# Nanobody substitutions against a probable uroporphyrin-III C-methyltransferase

The target is a probable uroporphyrin-III C-methyltransferase.

Target sequence: MTARIKRVYEEAEASDGYRVLVDRLWPRGVSKERAEIDEWLKDVAPSPDLRTWFGHRPERFEEFAERYAAELDGSPALEHLRELVGEHDTVTLVIAAKDPEHNHGLVLLDQL

Starting nanobody, numbered sequentially along the chain: QWQLVESGGGLVQAGGSLRLSCTASGFPVSGHLMGWYRQTAGNEREWVAFITIYGFTRYADSVKGRFTISRDNAKNTVYLQMNSLKPEDTAVYYCAAADKGVLSIKAEDYPYWGQGTPVTVSS

In silico complex, binder last:
């Protein structure tokens, strides 16, 4: 099994395997045709309150990761994502976030 | 230039313990998925364990409960504590690193490898 992160704005490739959008909102400026998303799993994304509190602030990322992991504990959406990772050779977690070092995709990867 | 160097291998009796070390230079272990693999002659490398950037660990079923992977970011080193060793654990053990943003047990997803440290478990 392989799971990895890719930005929605990067070209979709066959090597991406099953492409799962893990943002709550659809990415701006990207058509469904171009995004080539196989599944939109918005319920696995951070809660709106947590996302707003984090505000893409790197200094808050450590606490964000802890709180997001707590939201994921017992989540049916996370269990569904784990099933997808077990069913496909490669699953790509597609995100819009710009910061490659401080995004929810990294936390989600760690929880799989 | 990057480098991964394994150490701590050797000969041990069945039921014994060894601690393998993997020290990285040229990149921080804290920024990568770090894994241990092992290989016997004539076979493909077998995944043993990994530790993620945030410290989550996973193990192959064959070693679960006996082996522990850990990391010391200050020493830029990853460890494999191997307890209750069996003759079938005999192999060359390799440390490997994946690029950031990857979770995988497939060797092809790990571009960075050490030279290996041999472990022999006698009965």
């Amino acid at each position: 099994m392989t799971a990895r992160i890719k930005r929605v704005y990067e070209e979709a490739e066959a090597s991406d395997g099953y492409r799962v959008l893990v943002d709550r909102l659809w990415p701006r400026g990207v058509s469904k045709e171009r995004a080539e998303i196989d599944e939109w799993l918005k319920d696995v994304a951070p809660s709106p309150d947590l996302r707003t509190w984090f505000g893409h602030r790197p200094e808050r990322f450590e606490e964000f990761a802890e709180r997001y992991a707590a939201e994921l504990d017992g989540s049916p959406a996370l269990e569904h994502l784990r099933e997808l990772v077990g069913e496909h050779d490669t699953v790509t977690l597609v995100i819009a976030a710009k910061d490659p070092e401080h995004n929810h995709g990294l936390v989600l990867l760690d929880q799989l | 230039q990057w480098q991964l160097v394994e150490s701590g291998g050797g000969l041990v009796q069945a039921g014994g313990s060894l601690r393998l070390s993997c020290t990285a230079s040229g990149f921080p272990v804290s920024g990568h998925l770090m894994g241990w693999y092992r290989q016997t002659a004539g076979n493909e490398r077998e995944w043993v364990a990994f530790i993620t950037i945030y410290g989550f660990t996973r193990y192959a079923d064959s070693v679960k409960g006996r082996f522990t992977i850990s990391r010391d970011n200050a020493k830029n080193t990853v460890y494999l504590q191997m307890n209750s060793l069996k003759p079938e654990d005999t192999a060359v053990y390799y440390c490997a690193a994946a690029d950031k943003g990857v979770l995988s047990i497939k060797a092809e997803d790990y571009p960075y490898w050490g030279q290996g440290t041999p472990v022999t478990v006698s009965s």

All structures and binding effects described here are predicted by computation, not measured in a laboratory.

## 1. What does R58V do in CDR2?

Predicted affinity decreases with R58V, so the starting design remains the incumbent, the best so far. R58 hydrogen-bonds to the backbone of target L112, which a valine side chain cannot do. The variant cannot be placed reliably on the target, however, so the cause is uncertain.

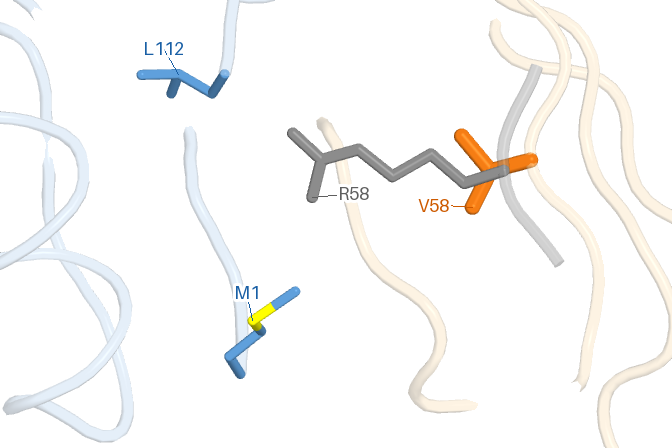
R58V beside target M1 and L112, with the old side chain gray, the new one orange and target residues blue. The close-ups each come from a single predicted structure, whose polar contacts are dashed; the text counts only contacts that most of the models share.

## 2. How does Y54F fare in CDR2?

Y54F greatly improves predicted binding and becomes the incumbent. Tyrosine rests against target F61 and D110, while phenylalanine also reaches A65, L106 and V107, all in helices. Its backbone hydrogen-bonds to target D110, and binder I53 gains contact with target L106. Shedding the hydroxyl probably lets the ring settle into this largely hydrophobic patch.

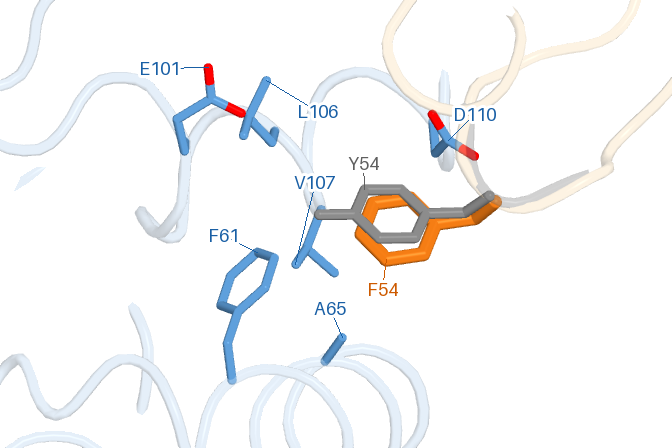
Y54F with target F61, A65, L106, V107 and D110.

## 3. What follows from K100H in CDR3?

Predicted binding is essentially unchanged, and K100H is not kept. Lysine forms a salt bridge with target E101, whereas histidine hydrogen-bonds to the backbone of target P100 and leans on L106. The new contacts may offset the lost charge pair.

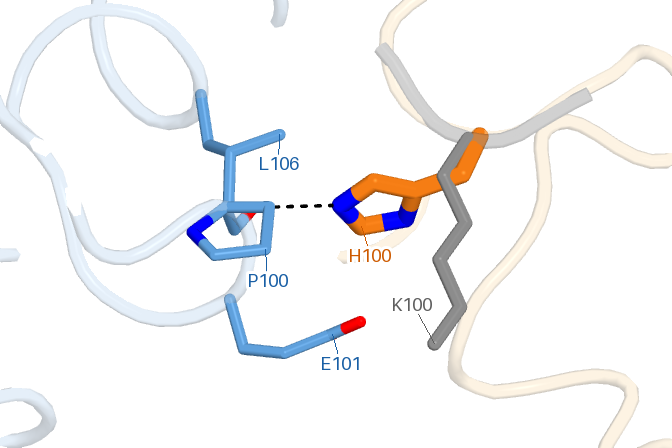
K100H with target P100, E101 and L106.

## 4. Does L103I in CDR3 make a difference?

L103I scores about level with the incumbent, which stays. Both isomers touch target M1 and L109 and form a backbone hydrogen bond with the strand residue A3. Isoleucine loses target L112, and binder F54 and F56 give up a hydrogen bond and packing, respectively, with target D110, at little apparent cost.

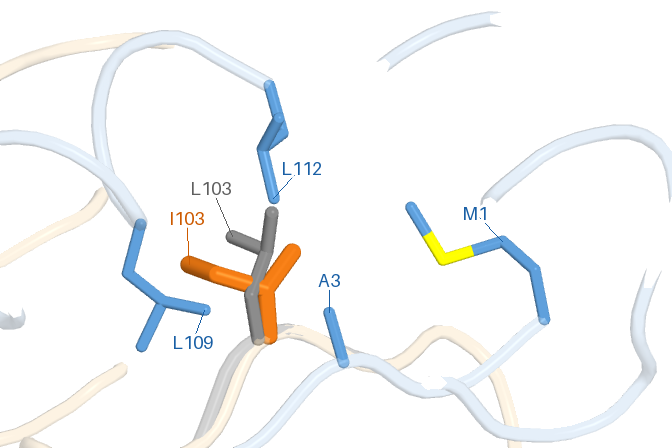
L103I with target M1, A3, L109 and L112.

## 5. What is the effect of V102A in CDR3?

V102A is predicted to impair binding, so valine stays. Both residues only graze target A3, R4 and L109, and the contacts do not explain the decline. One possibility is that β-branched valine helps keep CDR3 extended alongside the target strand.

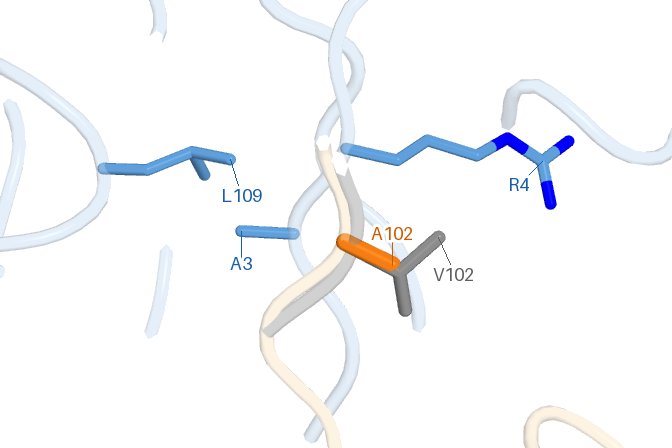
V102A with target A3, R4 and L109.

## 6. How does CDR3 respond to G101F?

G101F leaves predicted affinity about the same and is not carried forward. The backbone hydrogen bond with target I5 persists, and the ring adds contact with target I5, P100 and L106. Binder K100 also reaches target L106. There seems to be room for bulk here, though filling it brings no clear benefit.

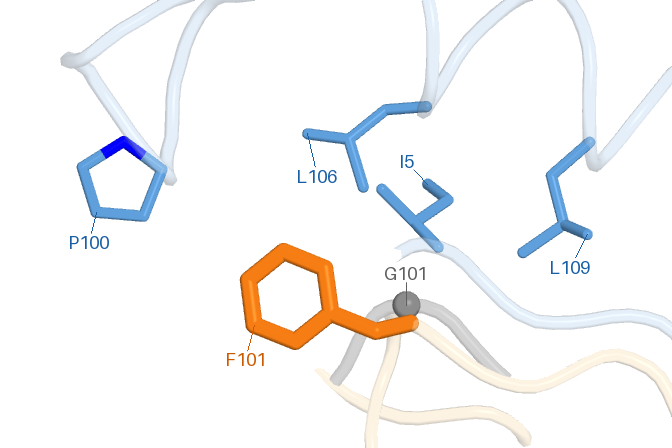
G101F with target I5, P100, L106 and L109.

## 7. What happens with S104Q+K106W in CDR3?

S104Q+K106W scores far below the incumbent and is dropped. In the incumbent, S104 hydrogen-bonds to target T2 and the M1 backbone. Binder K106 touches M1, hydrogen-bonds to T2 and the target's D89 backbone, and forms a salt bridge with D89.

The variant's binding geometry is too uncertain to read. Larger side chains and a lost charge may disrupt this polar network, but neither substitution can be singled out.

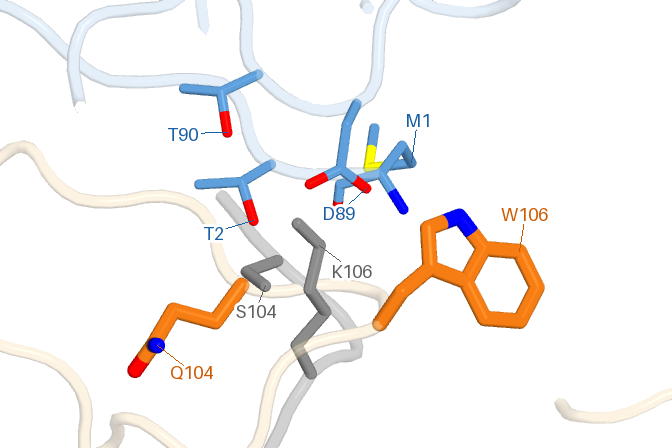
S104Q+K106W overlaid on the incumbent's pose, with target M1, T2, D89 and T90.

## 8. How does I53L+F54Y compare in CDR2?

Predicted binding is reduced with I53L+F54Y, and the incumbent stands. Binder position 53 trades contact with target L106 for a backbone hydrogen bond to D110, while the ring at 54 loses target F61 and L106. New contacts from binder F56 to target Q111 and binder I105 to target M1 do not compensate. This fits the preference for phenylalanine in trial 2, though I53L may contribute.

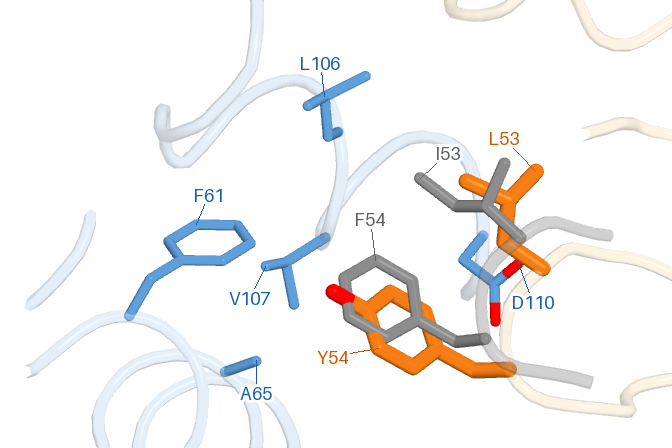
I53L+F54Y with target F61, A65, L106, V107 and D110.

## 9. What does R58Y do in CDR2?

Predicted affinity decreases sharply, and R58Y is set aside. In the incumbent, arginine only brushes target L112, and tyrosine makes similarly faint contact with D110 and L112. Binder L103 loses contact with target M1, but these small shifts do not readily explain so large a drop.

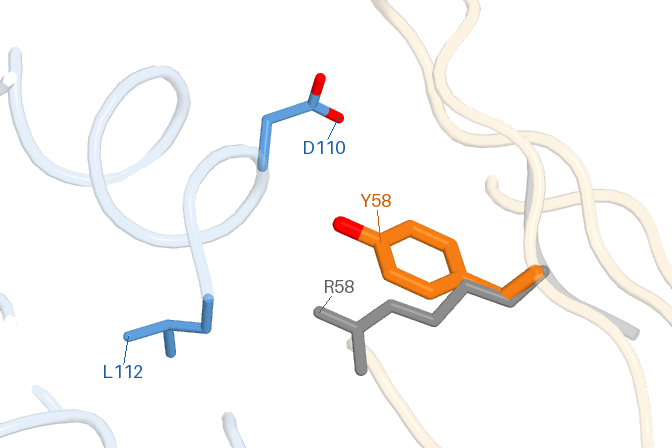
R58Y with target D110 and L112.

## 10. How does K106Y fare in CDR3?

K106Y scores below the incumbent, so lysine stays. Tyrosine lies against target M1 and hydrogen-bonds to its backbone, but the links to target T2 and D89 disappear, including the salt bridge. A flexible, positive side chain appears better suited to this acidic spot than an aromatic ring.

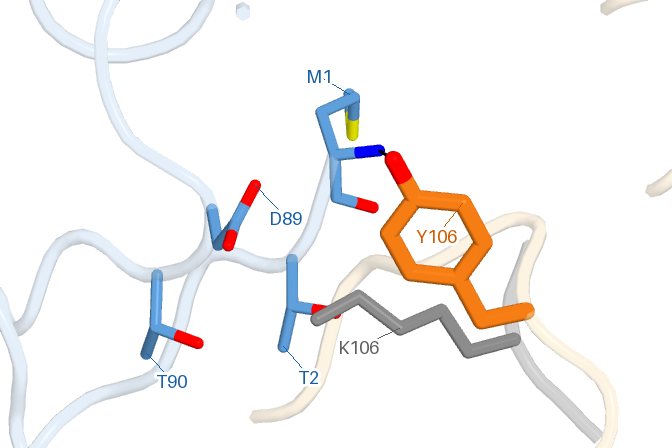
K106Y with target M1, T2, D89 and T90.

## 11. What follows from K100R+G101S in CDR3?

Predicted affinity increases, and K100R+G101S joins the incumbent. Arginine lies along target E101 and L106 without lysine's salt bridge. Serine keeps the backbone hydrogen bond with target I5 and now nestles against that residue. At target D110, binder T52 loses its packing and F54 its backbone hydrogen bond.

A closer CDR3 fit may be responsible, although similar contacts brought no gain in trials 3 and 6. Neither substitution is tested alone, so the credit belongs to the pair.

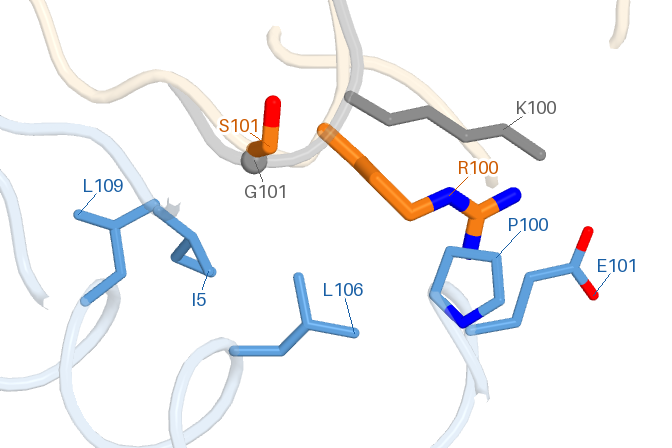
K100R+G101S with target I5, P100, E101, L106 and L109.

## 12. What is the effect of L103K in CDR3?

Predicted binding is about unchanged with L103K, and leucine is retained. Lysine loses target M1 but keeps the A3 backbone bond and contact with L109 and L112, adding hydrogen bonds to the target backbone at L109 and D110. Its hydrocarbon stem probably stands in for leucine.

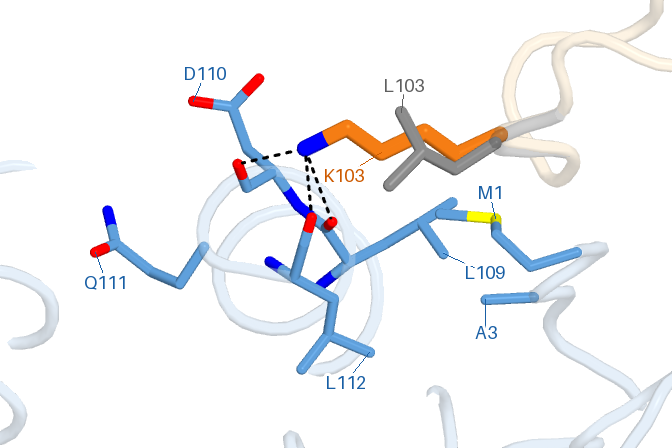
L103K with target M1, A3, L109, D110 and L112.

## 13. How does CDR2 respond to T52K?

T52K scores roughly even with the incumbent and is not adopted. Threonine hydrogen-bonds to target D110, while lysine rests against that residue and bonds to its backbone. The backbones of binder I53 and F54 also gain bonds to D110, so extra hydrogen bonds need not raise predicted affinity.

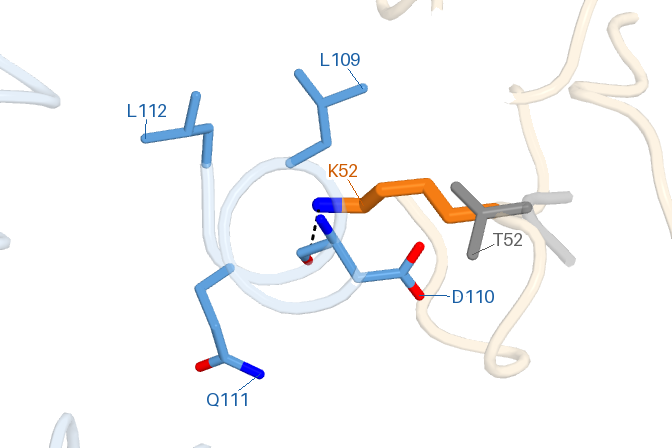
T52K with target L109, D110, Q111 and L112.

## 14. Does F56R in CDR2 make a difference?

F56R is predicted to improve binding and is carried forward. Arginine preserves phenylalanine's contact with target D110 and adds a hydrogen bond to its backbone. A positive hydrogen-bond donor plausibly suits this acidic residue near a helix's C-terminal end, although no salt bridge is modelled.

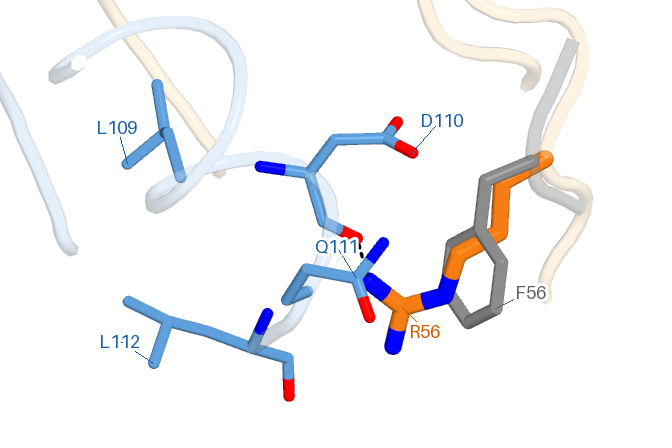
F56R with target L109, D110, Q111 and L112.

## 15. What does R58V do in the present incumbent?

This time R58V leaves predicted binding about unchanged, and arginine stays. R58 now only skims target L112, valine makes no lasting target contact, and binder L103 loses target M1. Compared with trial 1, the interface may depend less on R58 because other CDR2 residues now anchor it.

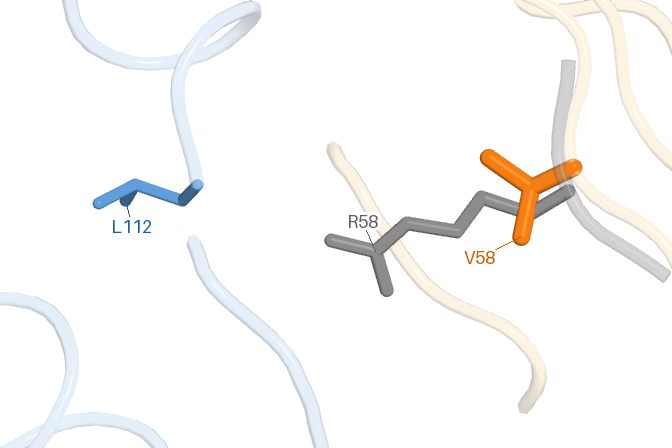
R58V with target L112.

## 16. What happens with R100Y+S101G in CDR3?

R100Y+S101G scores below the incumbent and is not kept. Tyrosine still touches target E101 but exchanges L106 for P100. Glycine retains the backbone bond with target I5 while losing serine's packing there. The fit may be looser, though the two effects cannot be separated.

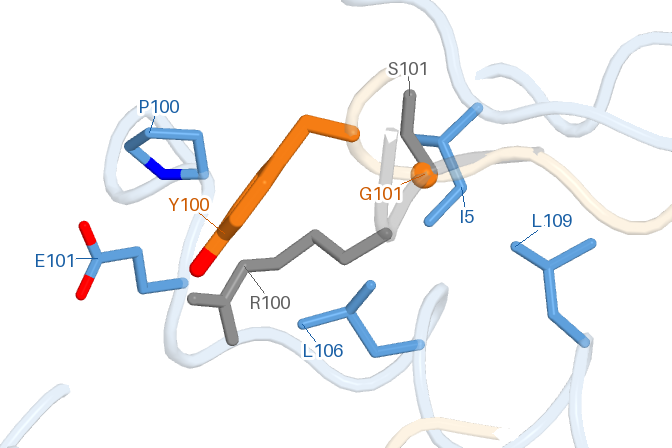
R100Y+S101G with target I5, P100, E101, L106 and L109.

## Which design comes out best?

The incumbent from trial 14, carrying Y54F+F56R+K100R+G101S, ranks highest. It scores far above the starting design, and its interface is predicted with confidence.

Final sequence: QWQLVESGGGLVQAGGSLRLSCTASGFPVSGHLMGWYRQTAGNEREWVAFITIFGRTRYADSVKGRFTISRDNAKNTVYLQMNSLKPEDTAVYYCAAADRSVLSIKAEDYPYWGQGTPVTVSS

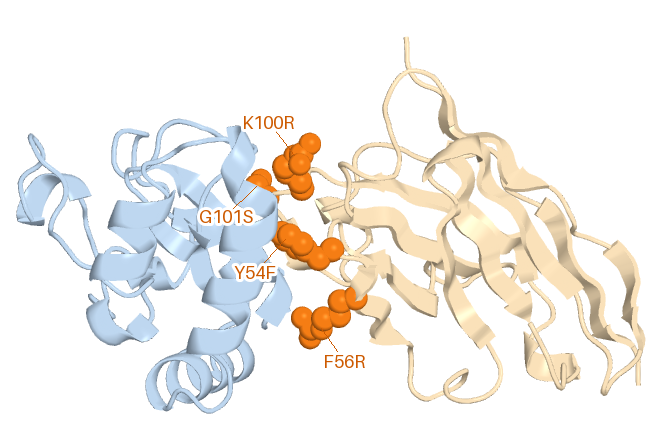
The final complex, with the target pale blue, the binder pale orange and side chains that differ from the start as orange spheres.

## What does this target want from a binder?

In CDR2, the predictions most clearly favor phenylalanine over tyrosine at 54, against the hydrophobic patch of target F61, A65, L106 and V107. They also favor arginine at 56, which joins binder T52 in hydrogen-bonding to target D110.

In CDR3, they favor R100 with S101, and valine over alanine at 102. Binder positions 101 and 103 pair backbone to backbone with target I5 and A3, and 103 accepts leucine, isoleucine or lysine. Small, polar S104 and acidic D109 on the binder hydrogen-bond to target T2, while positive K106 pairs with target D89.

The predictions disfavor tyrosine at binder 58 or 106, along with S104Q+K106W, I53L+F54Y and R100Y+S101G. Arginine is the safest residue tried at 58, despite its faint contact. Overall, they favor matching side-chain chemistry to each patch over simply adding contacts.